A phenylalanine on a surface helix is the landmark of this site. It belongs to the target, UPF0102 protein SAMN00808754_1232, shown here as a sequence that may be only one domain of it. Near the phenylalanine lie a glutamate and a lysine on the same helix, and a strand that runs through small and greasy residues between arginines.

Target sequence: MNCGRRQKGWQGEEVAATFLKEQGYHLRERNFRCPLGEIDIVAEEGGEIVFIEVRTRSSSAFGLPQESIDFRKQNRLRRLASFYLKQRKLHGQPCRFDVVAVLLNGQGRVARIELIRGAF

The landmark is Phe19, its charged neighbors are Lys21 and Glu22, and the strand residues that matter most are Ala111 to Leu115. The binder was a nanobody, a single antibody domain that reaches its target mainly through three loops, CDR1, CDR2 and CDR3.

Starting binder sequence: QVQLQESGGGLVQPGGSLRLSCAASGRTESALGFSWFRQAPGKEREFVATARRSGQSTFYADSVQGRFTVSRDNAKNTVYLQMNSLKPEDTAVYYCAIFVKRNQFRGEVYWGQGTQVTVSS

Structure prediction before any mutation:
Amino acid sequence: MNCGRRQKGWQGEEVAATFLKEQGYHLRERNFRCPLGEIDIVAEEGGEIVFIEVRTRSSSAFGLPQESIDFRKQNRLRRLASFYLKQRKLHGQPCRFDVVAVLLNGQGRVARIELIRGAF
Amino acid sequence: QVQLQESGGGLVQPGGSLRLSCAASGRTESALGFSWFRQAPGKEREFVATARRSGQSTFYADSVQGRFTVSRDNAKNTVYLQMNSLKPEDTAVYYCAIFVKRNQFRGEVYWGQGTQVTVSS
């Protein structure tokens, strides 16, 4: 699971990271891992700690601004965020969850990027 | 809406140098930056370097750090990749990409057709 999605998503994560920096995000960490799982990107923006999930899509429905994260994944990300904040001594800091959707074209190249702030 | 043209690829011996160019035309007013990616036969496309529009911000993949330098000529809408101390592992098709902001939530990426770099004796 992680190897296959990681290889296919590496281009997407690089593109997402670049886009976020251009949007004024200050990236703290990439691919934070702990026993609870992994957070794709952790950043600072607008006075908040932002936990970011990068989703790769190959659909041609790039007119839709967001794709929901299922409830189990949301809960896992909330637990991961709590762990991160504690470990980095950032408890009490305002935080939020963003999603970056990366749309691949028919050739498997990134064509569009959509940022969903406060996705959950 | 944005067209990219790479040039400067070729055959070079190990230890040699090449300079790639990527010229952009079309609607580039909202460009965020230029990036170089590469793809060797049988491998995934991988990040090489980024030259951000804002100032002198540049980023490099670990595999090219210290050997490659990315730079921009904003007047010509062109980005360059100076490739020094080339190794056979650098053999790949090199692609230019431009990131364009559509609004605070959406961006697009345009790719060039690629230019072949071959490093061999």

Residues were counted straight along each chain, not by an antibody numbering scheme. Structures and binding effects alike were computed, read from how a structure prediction model judged each interface, and none was measured.

In the starting model, the binder's CDR3 lay along the target strand, with backbone hydrogen bonds from Phe105 to Leu115, Gly107 to Ile113 and Val109 to Ala111. Binder Phe99 sat against target Val15, Thr18 and Ile113, while binder Leu32 in CDR1 covered Phe19 and Glu22. This was the first baseline. Each round tested a swap against the baseline of the moment, which changed only when a variant was predicted to be better.

The first round tried Gly107Ile. Carrying it, the binder was predicted to attach to the target less firmly. Residue 107 sits mid-CDR3, and its backbone bond to target Ile113 survived. The new side chain even touched Phe19, so the contacts did not explain the loss; the bulk of isoleucine may have been the cost. The baseline stayed as it was.

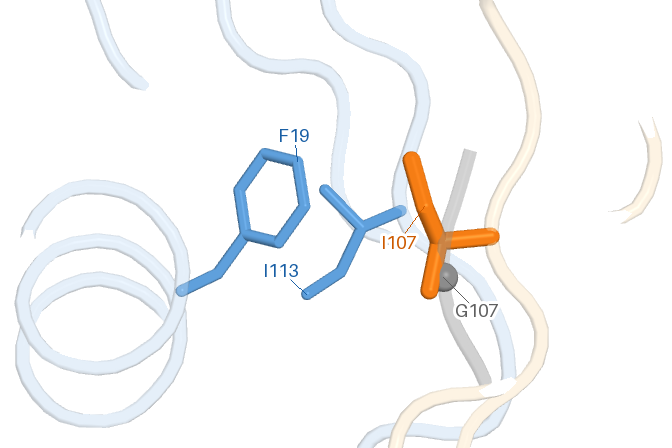
Gly107Ile on the binder, with the old side chain in gray, the new one in orange, and target Phe19 and Ile113 in blue. Dashes in these pictures mark polar contacts in a single prediction; some don't hold up in repeat predictions, and the text doesn't count them.

The next round put a long, charged side chain at the same place, Gly107Arg. The binder with this swap was predicted to underperform the baseline by a wide margin. Glycine's bond to Ile113 had no dependable replacement, because the model could not place the arginine with confidence. A likely reason is that a positive charge suits the greasy surroundings of Phe19 and Ile113 poorly. The swap was dropped.

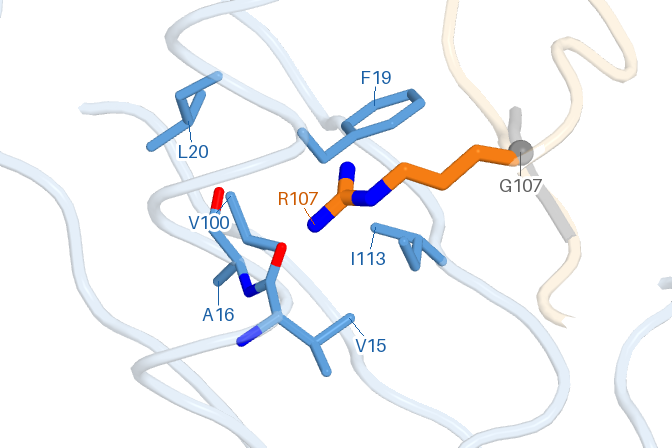
Gly107Arg laid onto the earlier design's pose, near target Val15, Ala16, Phe19, Leu20, Val100 and Ile113.

Change: Gly107Ala. Predicted effect on the binder's hold on the target: tighter. Alanine kept the backbone bond to Ile113 and added a small contact with Phe19. Elsewhere, binder Glu44 now met target Trp10, Phe47 met Thr18, and Val109 met Ala111. A side chain this small and nonpolar probably suited the spot. Gly107Ala was carried forward as the new baseline.

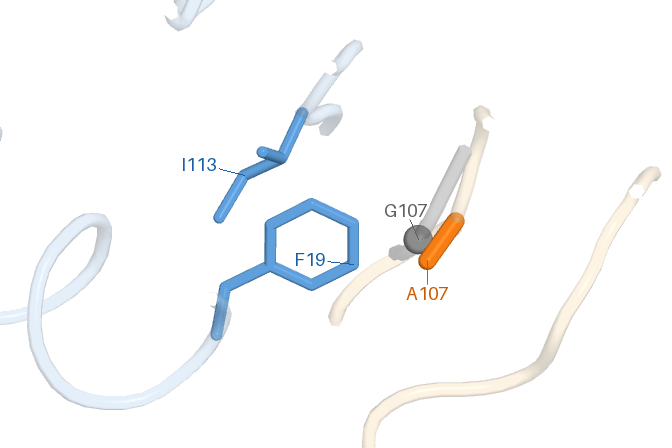
Gly107Ala on the binder, beside target Phe19 and Ile113.

Then came a pair, Ser35Arg/Ala107Glu. With both in place, the baseline was predicted to be much the better binder of the target. Ser35, in CDR1, had hydrogen-bonded to target Glu22, and Ala107 had touched Phe19 while pairing with Ile113. Neither replacement settled into a trustworthy position. A negative charge at 107 would sit badly against nonpolar neighbors, but the pair was tested together, so the blame cannot be divided. The baseline kept Ser35 and Ala107.

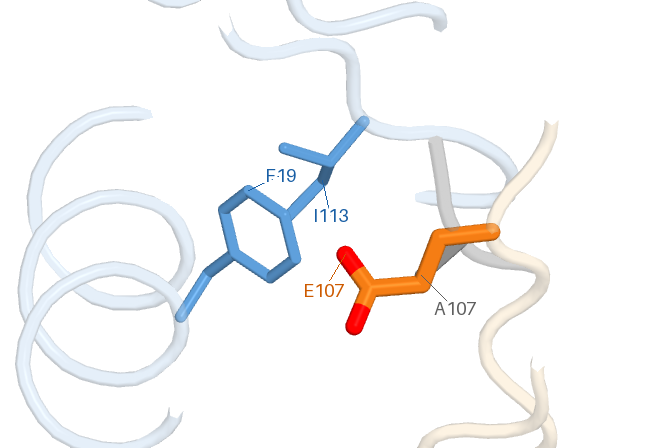
Ala107Glu laid onto the earlier design's pose, beside target Phe19 and Ile113.

Gly33Ser was next, also in CDR1. Carrying it, the binder was predicted to be no different from the baseline in strength. Gly33 had made little contact with target Glu22, whereas the serine hydrogen-bonded to it. In exchange, Leu32 let go of Phe19 and Glu22, and Thr50 lost its own hydrogen bond to Glu22. The polar gain was probably offset by these losses. The baseline stood.

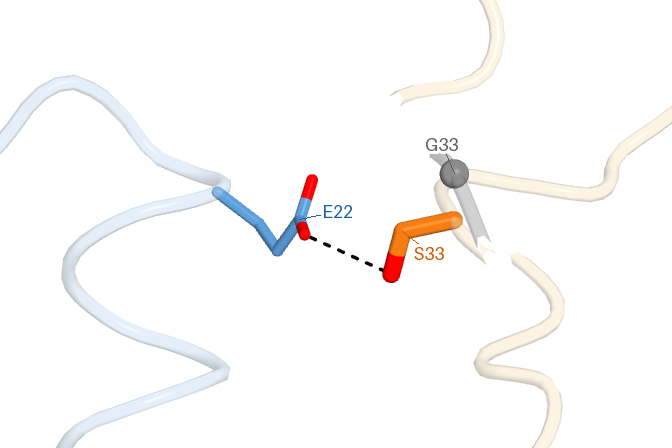
Gly33Ser on the binder, facing target Glu22.

In CDR2, the swap was Arg52Tyr. Carrying it, the binder was predicted to attach to the target less firmly. Arg52 had lain against Glu22 and hydrogen-bonded to that residue's backbone. The tyrosine touched Thr18, Lys21 and Glu22 and hydrogen-bonded to Lys21, yet Thr50 lost its bond to Glu22 and Phe47 its contact with Thr18. Giving up a positive charge beside an acidic residue may explain the drop. Arg52 stayed.

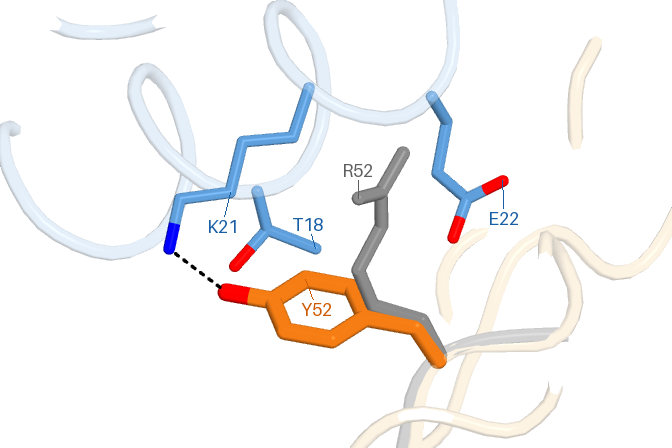
Arg52Tyr on the binder, with the old binder laid onto the new pose, near target Thr18, Lys21 and Glu22.

Ser35Gly/Phe99Leu changed CDR1 and CDR3 together. The binder with both swaps was predicted to match the baseline. Gly35 lost the hydrogen bond to Glu22, and Leu99 kept Val15 and Thr18 but no longer reached Phe19 or Ile113. The whole pose shifted, bringing Ala107 onto Ile113 and costing framework contacts with Trp10, Val15 and Thr18. So many losses without a predicted penalty are not explained by the contacts. The baseline was unchanged.

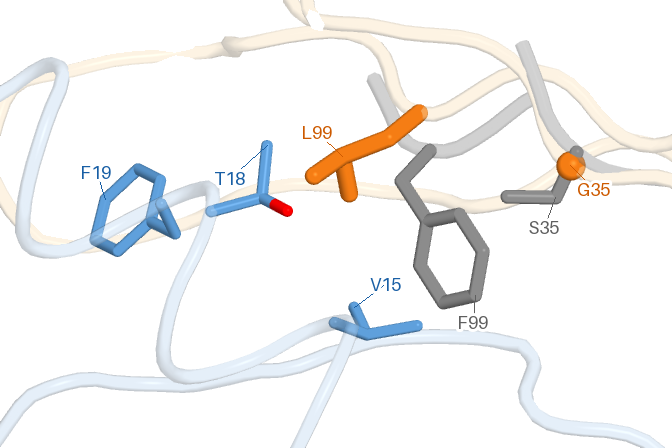
Phe99Leu and Ser35Gly on the binder, with the old binder laid onto the new pose, near target Val15, Thr18 and Phe19.

Change: Arg106His. Predicted effect on the binder's hold on the target: neither tighter nor looser. Arg106, in CDR3, had stood close to target Arg112, like charge near like. The histidine instead touched Glu114 and hydrogen-bonded to it. That looks like an improvement on paper, and the contacts do not show why it brought no predicted gain. Arg106 remained.

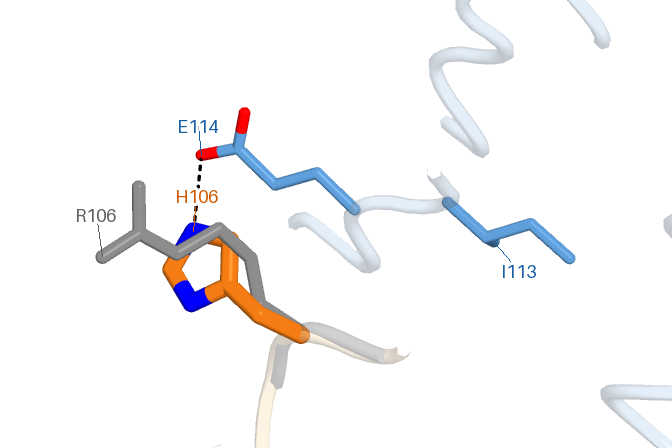
Arg106His on the binder, near target Ile113 and Glu114.

Gly33Ser returned in company, as Gly33Ser/Phe105Tyr. With both in place, the baseline was predicted to be matched as a binder of the target. Ser33 again bonded to Glu22, while Leu32 and Thr50 again lost contact with it. Tyr105 kept the backbone bond to Leu115 and the packing on Arg117, and added packing on Leu115. Tyrosine is aromatic like phenylalanine, which may be why little changed. Neither swap was adopted.

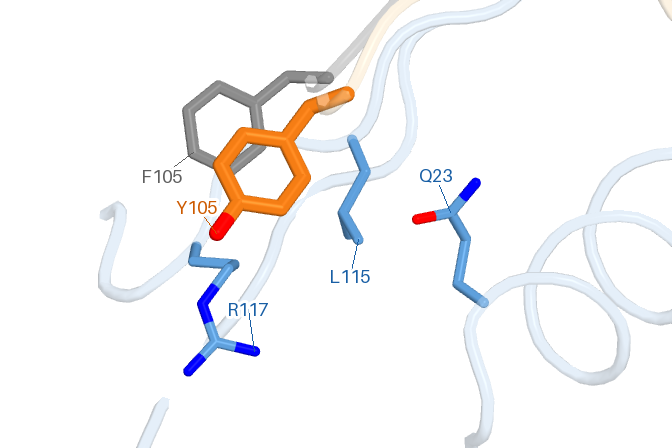
Phe105Tyr on the binder, near target Gln23, Leu115 and Arg117.

Glu108Met removed a charge from CDR3. Carrying it, the binder was predicted to be no different from the baseline in strength. Glu108 had formed a salt bridge with target Arg112; the methionine merely rested against that arginine. Phe99 gained Glu22, and Val109 lost Ile113. The nonpolar contact may have made up for the missing charge pair. Glu108 was retained.

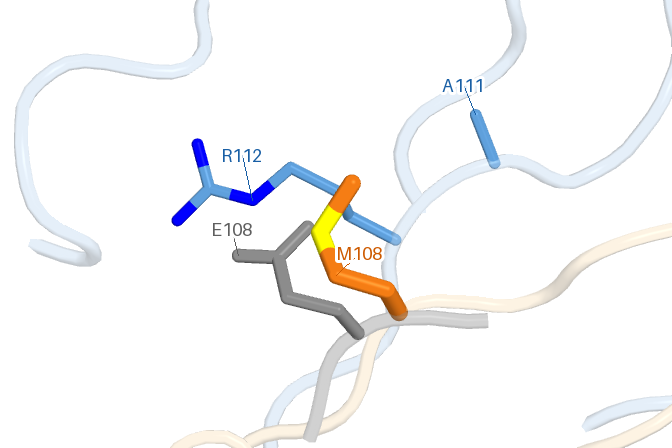
Glu108Met on the binder, near target Ala111 and Arg112.

Two CDR3 neighbors then changed together, Arg106Ile/Glu108Asp. Carrying both, the binder was predicted to attach to the target more firmly. Ile106 lay against Arg112 and Glu114, in place of an arginine crowding Arg112. Asp108 preserved the salt bridge with Arg112. Relief of like charge may have helped, though the pair was never split, so neither swap can claim the gain. Both were carried forward, joining Ala107 in the new baseline.

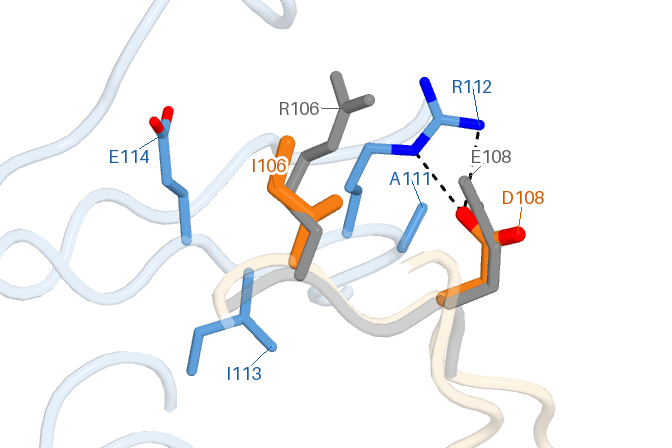
Arg106Ile and Glu108Asp on the binder, near target Ala111, Arg112, Ile113 and Glu114.

Further along CDR3, the swap was Val109Glu. The binder with it was predicted to underperform the baseline by a wide margin. Val109 had packed on target Val110 and Ala111 and shared a backbone hydrogen bond with Ala111. The glutamate had no reliable placement in the model. A charge facing such small, nonpolar residues is the probable problem. Val109 stayed.

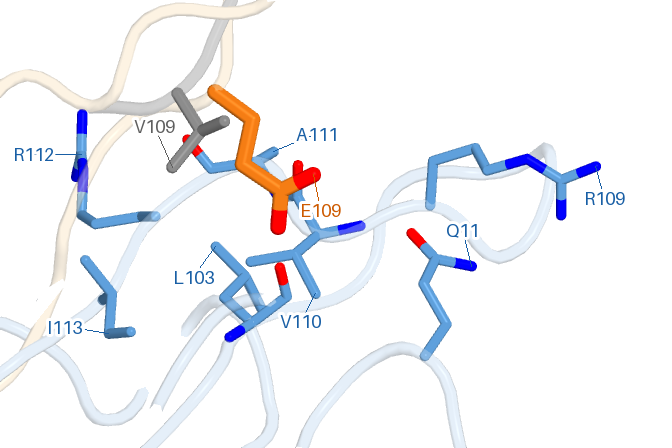
Val109Glu laid onto the earlier design's pose, near target Gln11, Leu103, Arg109, Val110, Ala111, Arg112 and Ile113.

Change: Arg102Val/Phe105Tyr. Predicted effect on the binder's hold on the target: neither tighter nor looser. Arg102 had packed on Arg112 despite their shared charge, and the shorter valine scarcely reached it. Tyr105 held its backbone bond to Leu115 and gained packing on Arg117. Losing a contact that also carried repulsion may have cost little. The baseline was kept.

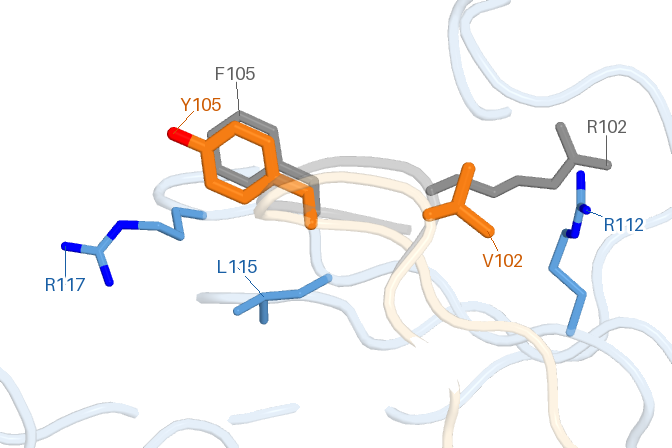
Phe105Tyr and Arg102Val on the binder, near target Arg112, Leu115 and Arg117.

Phe34Tyr/Phe105Tyr added a hydroxyl at two places. With both in place, the baseline was predicted to be matched as a binder of the target. In CDR1, residue 34 only grazed Glu22 before and after. Tyr105 again kept Leu115 and packed on Arg117. With so little altered at the interface, an even result was plausible. Neither swap went forward.

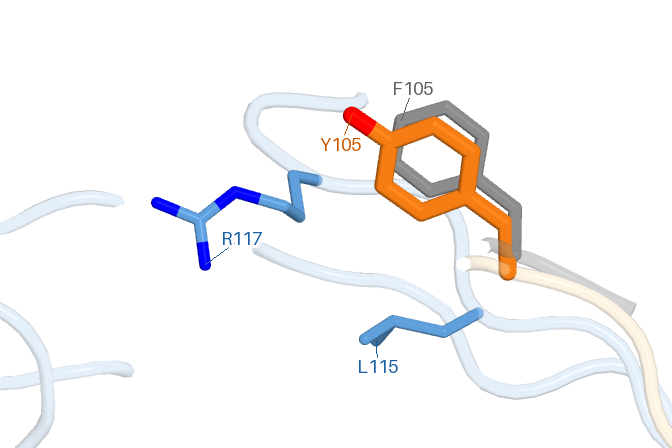
Phe105Tyr on the binder, near target Leu115 and Arg117.

Position 107 came up again with Ala107Gln. Carrying it, the binder was predicted to be a far weaker binder than the baseline. Yet glutamine kept both the contact with Phe19 and the backbone bond to Ile113; the one listed loss was Leu32's packing on Phe19. The contacts hardly account for so large a drop, though a longer, polar side chain may fit this nonpolar spot poorly. Ala107 remained.

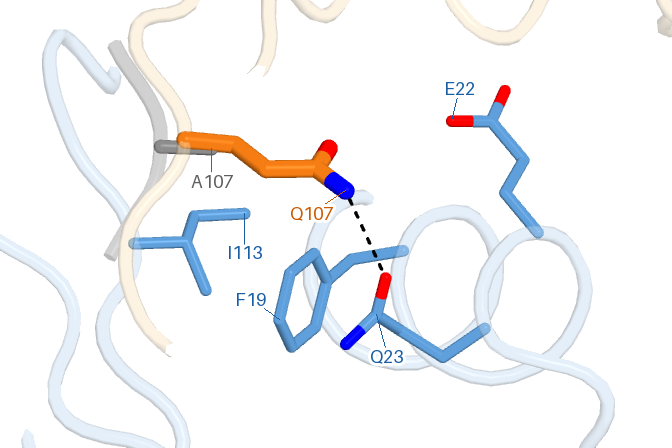
Ala107Gln on the binder, near target Phe19, Glu22, Gln23 and Ile113.

Leu32Arg/Arg102Val paired CDR1 with CDR3. Carrying both, the binder was predicted to attach to the target with equal firmness. Leu32 had covered Phe19 and Glu22; the arginine gave up Phe19 but hydrogen-bonded to the backbone of Glu22. Val102 again scarcely met Arg112. A positive charge near Glu22 may have balanced the lost greasy contact. The baseline was not replaced.

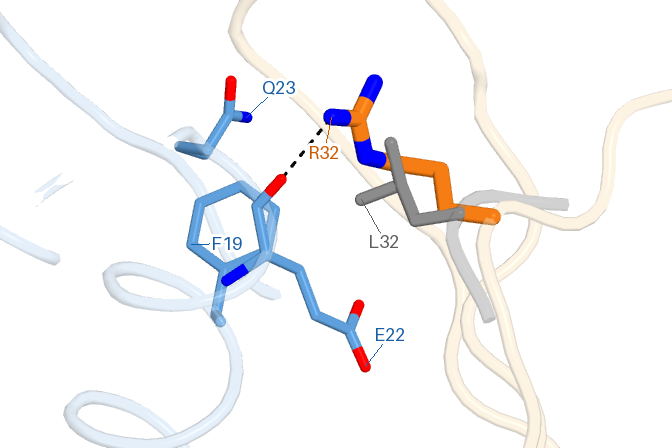
Leu32Arg on the binder, near target Phe19, Glu22 and Gln23.

The rounds ended there, leaving the variant with Arg106Ile, Gly107Ala and Glu108Asp as the overall best. It was predicted to bind far better than the starting design, with moderate confidence in its modelled interface.

Final binder sequence: QVQLQESGGGLVQPGGSLRLSCAASGRTESALGFSWFRQAPGKEREFVATARRSGQSTFYADSVQGRFTVSRDNAKNTVYLQMNSLKPEDTAVYYCAIFVKRNQFIADVYWGQGTQVTVSS

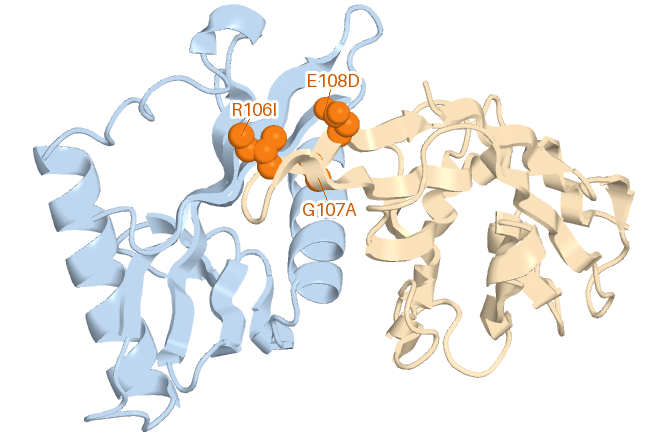
The whole final complex, with the target in pale blue, the binder in pale orange, and the side chains that differ from the start as orange spheres.

What this target wants, as far as the predictions go, is a CDR3 that lies along its strand and stays nonpolar at the center. At binder position 107, facing Phe19 and Ile113, they favored alanine: glycine was weaker, isoleucine was worse than glycine, and arginine and glutamine were heavily penalized. Glutamate fared as badly, though only alongside Ser35Arg. At 109, against Val110 and Ala111, they favored valine and spoke strongly against glutamate.

Near Arg112, they favored isoleucine at 106 with aspartate at 108, as a pair whose credit cannot be split. Histidine at 106 or methionine at 108, each tried alone in the earlier baseline, changed nothing. Beside Glu22, arginine at 52 was preferred to tyrosine.

Other positions looked tolerant, with less certainty where swaps came together. Serine matched glycine at 33, and tyrosine stood in for phenylalanine at 105 in every pairing tried. Valine at 102, arginine at 32, and the joint change to glycine at 35 and leucine at 99 also passed without a predicted cost. The clearest thing to avoid is a charged or long polar side chain at the center of CDR3, even when the contacts around it seem intact.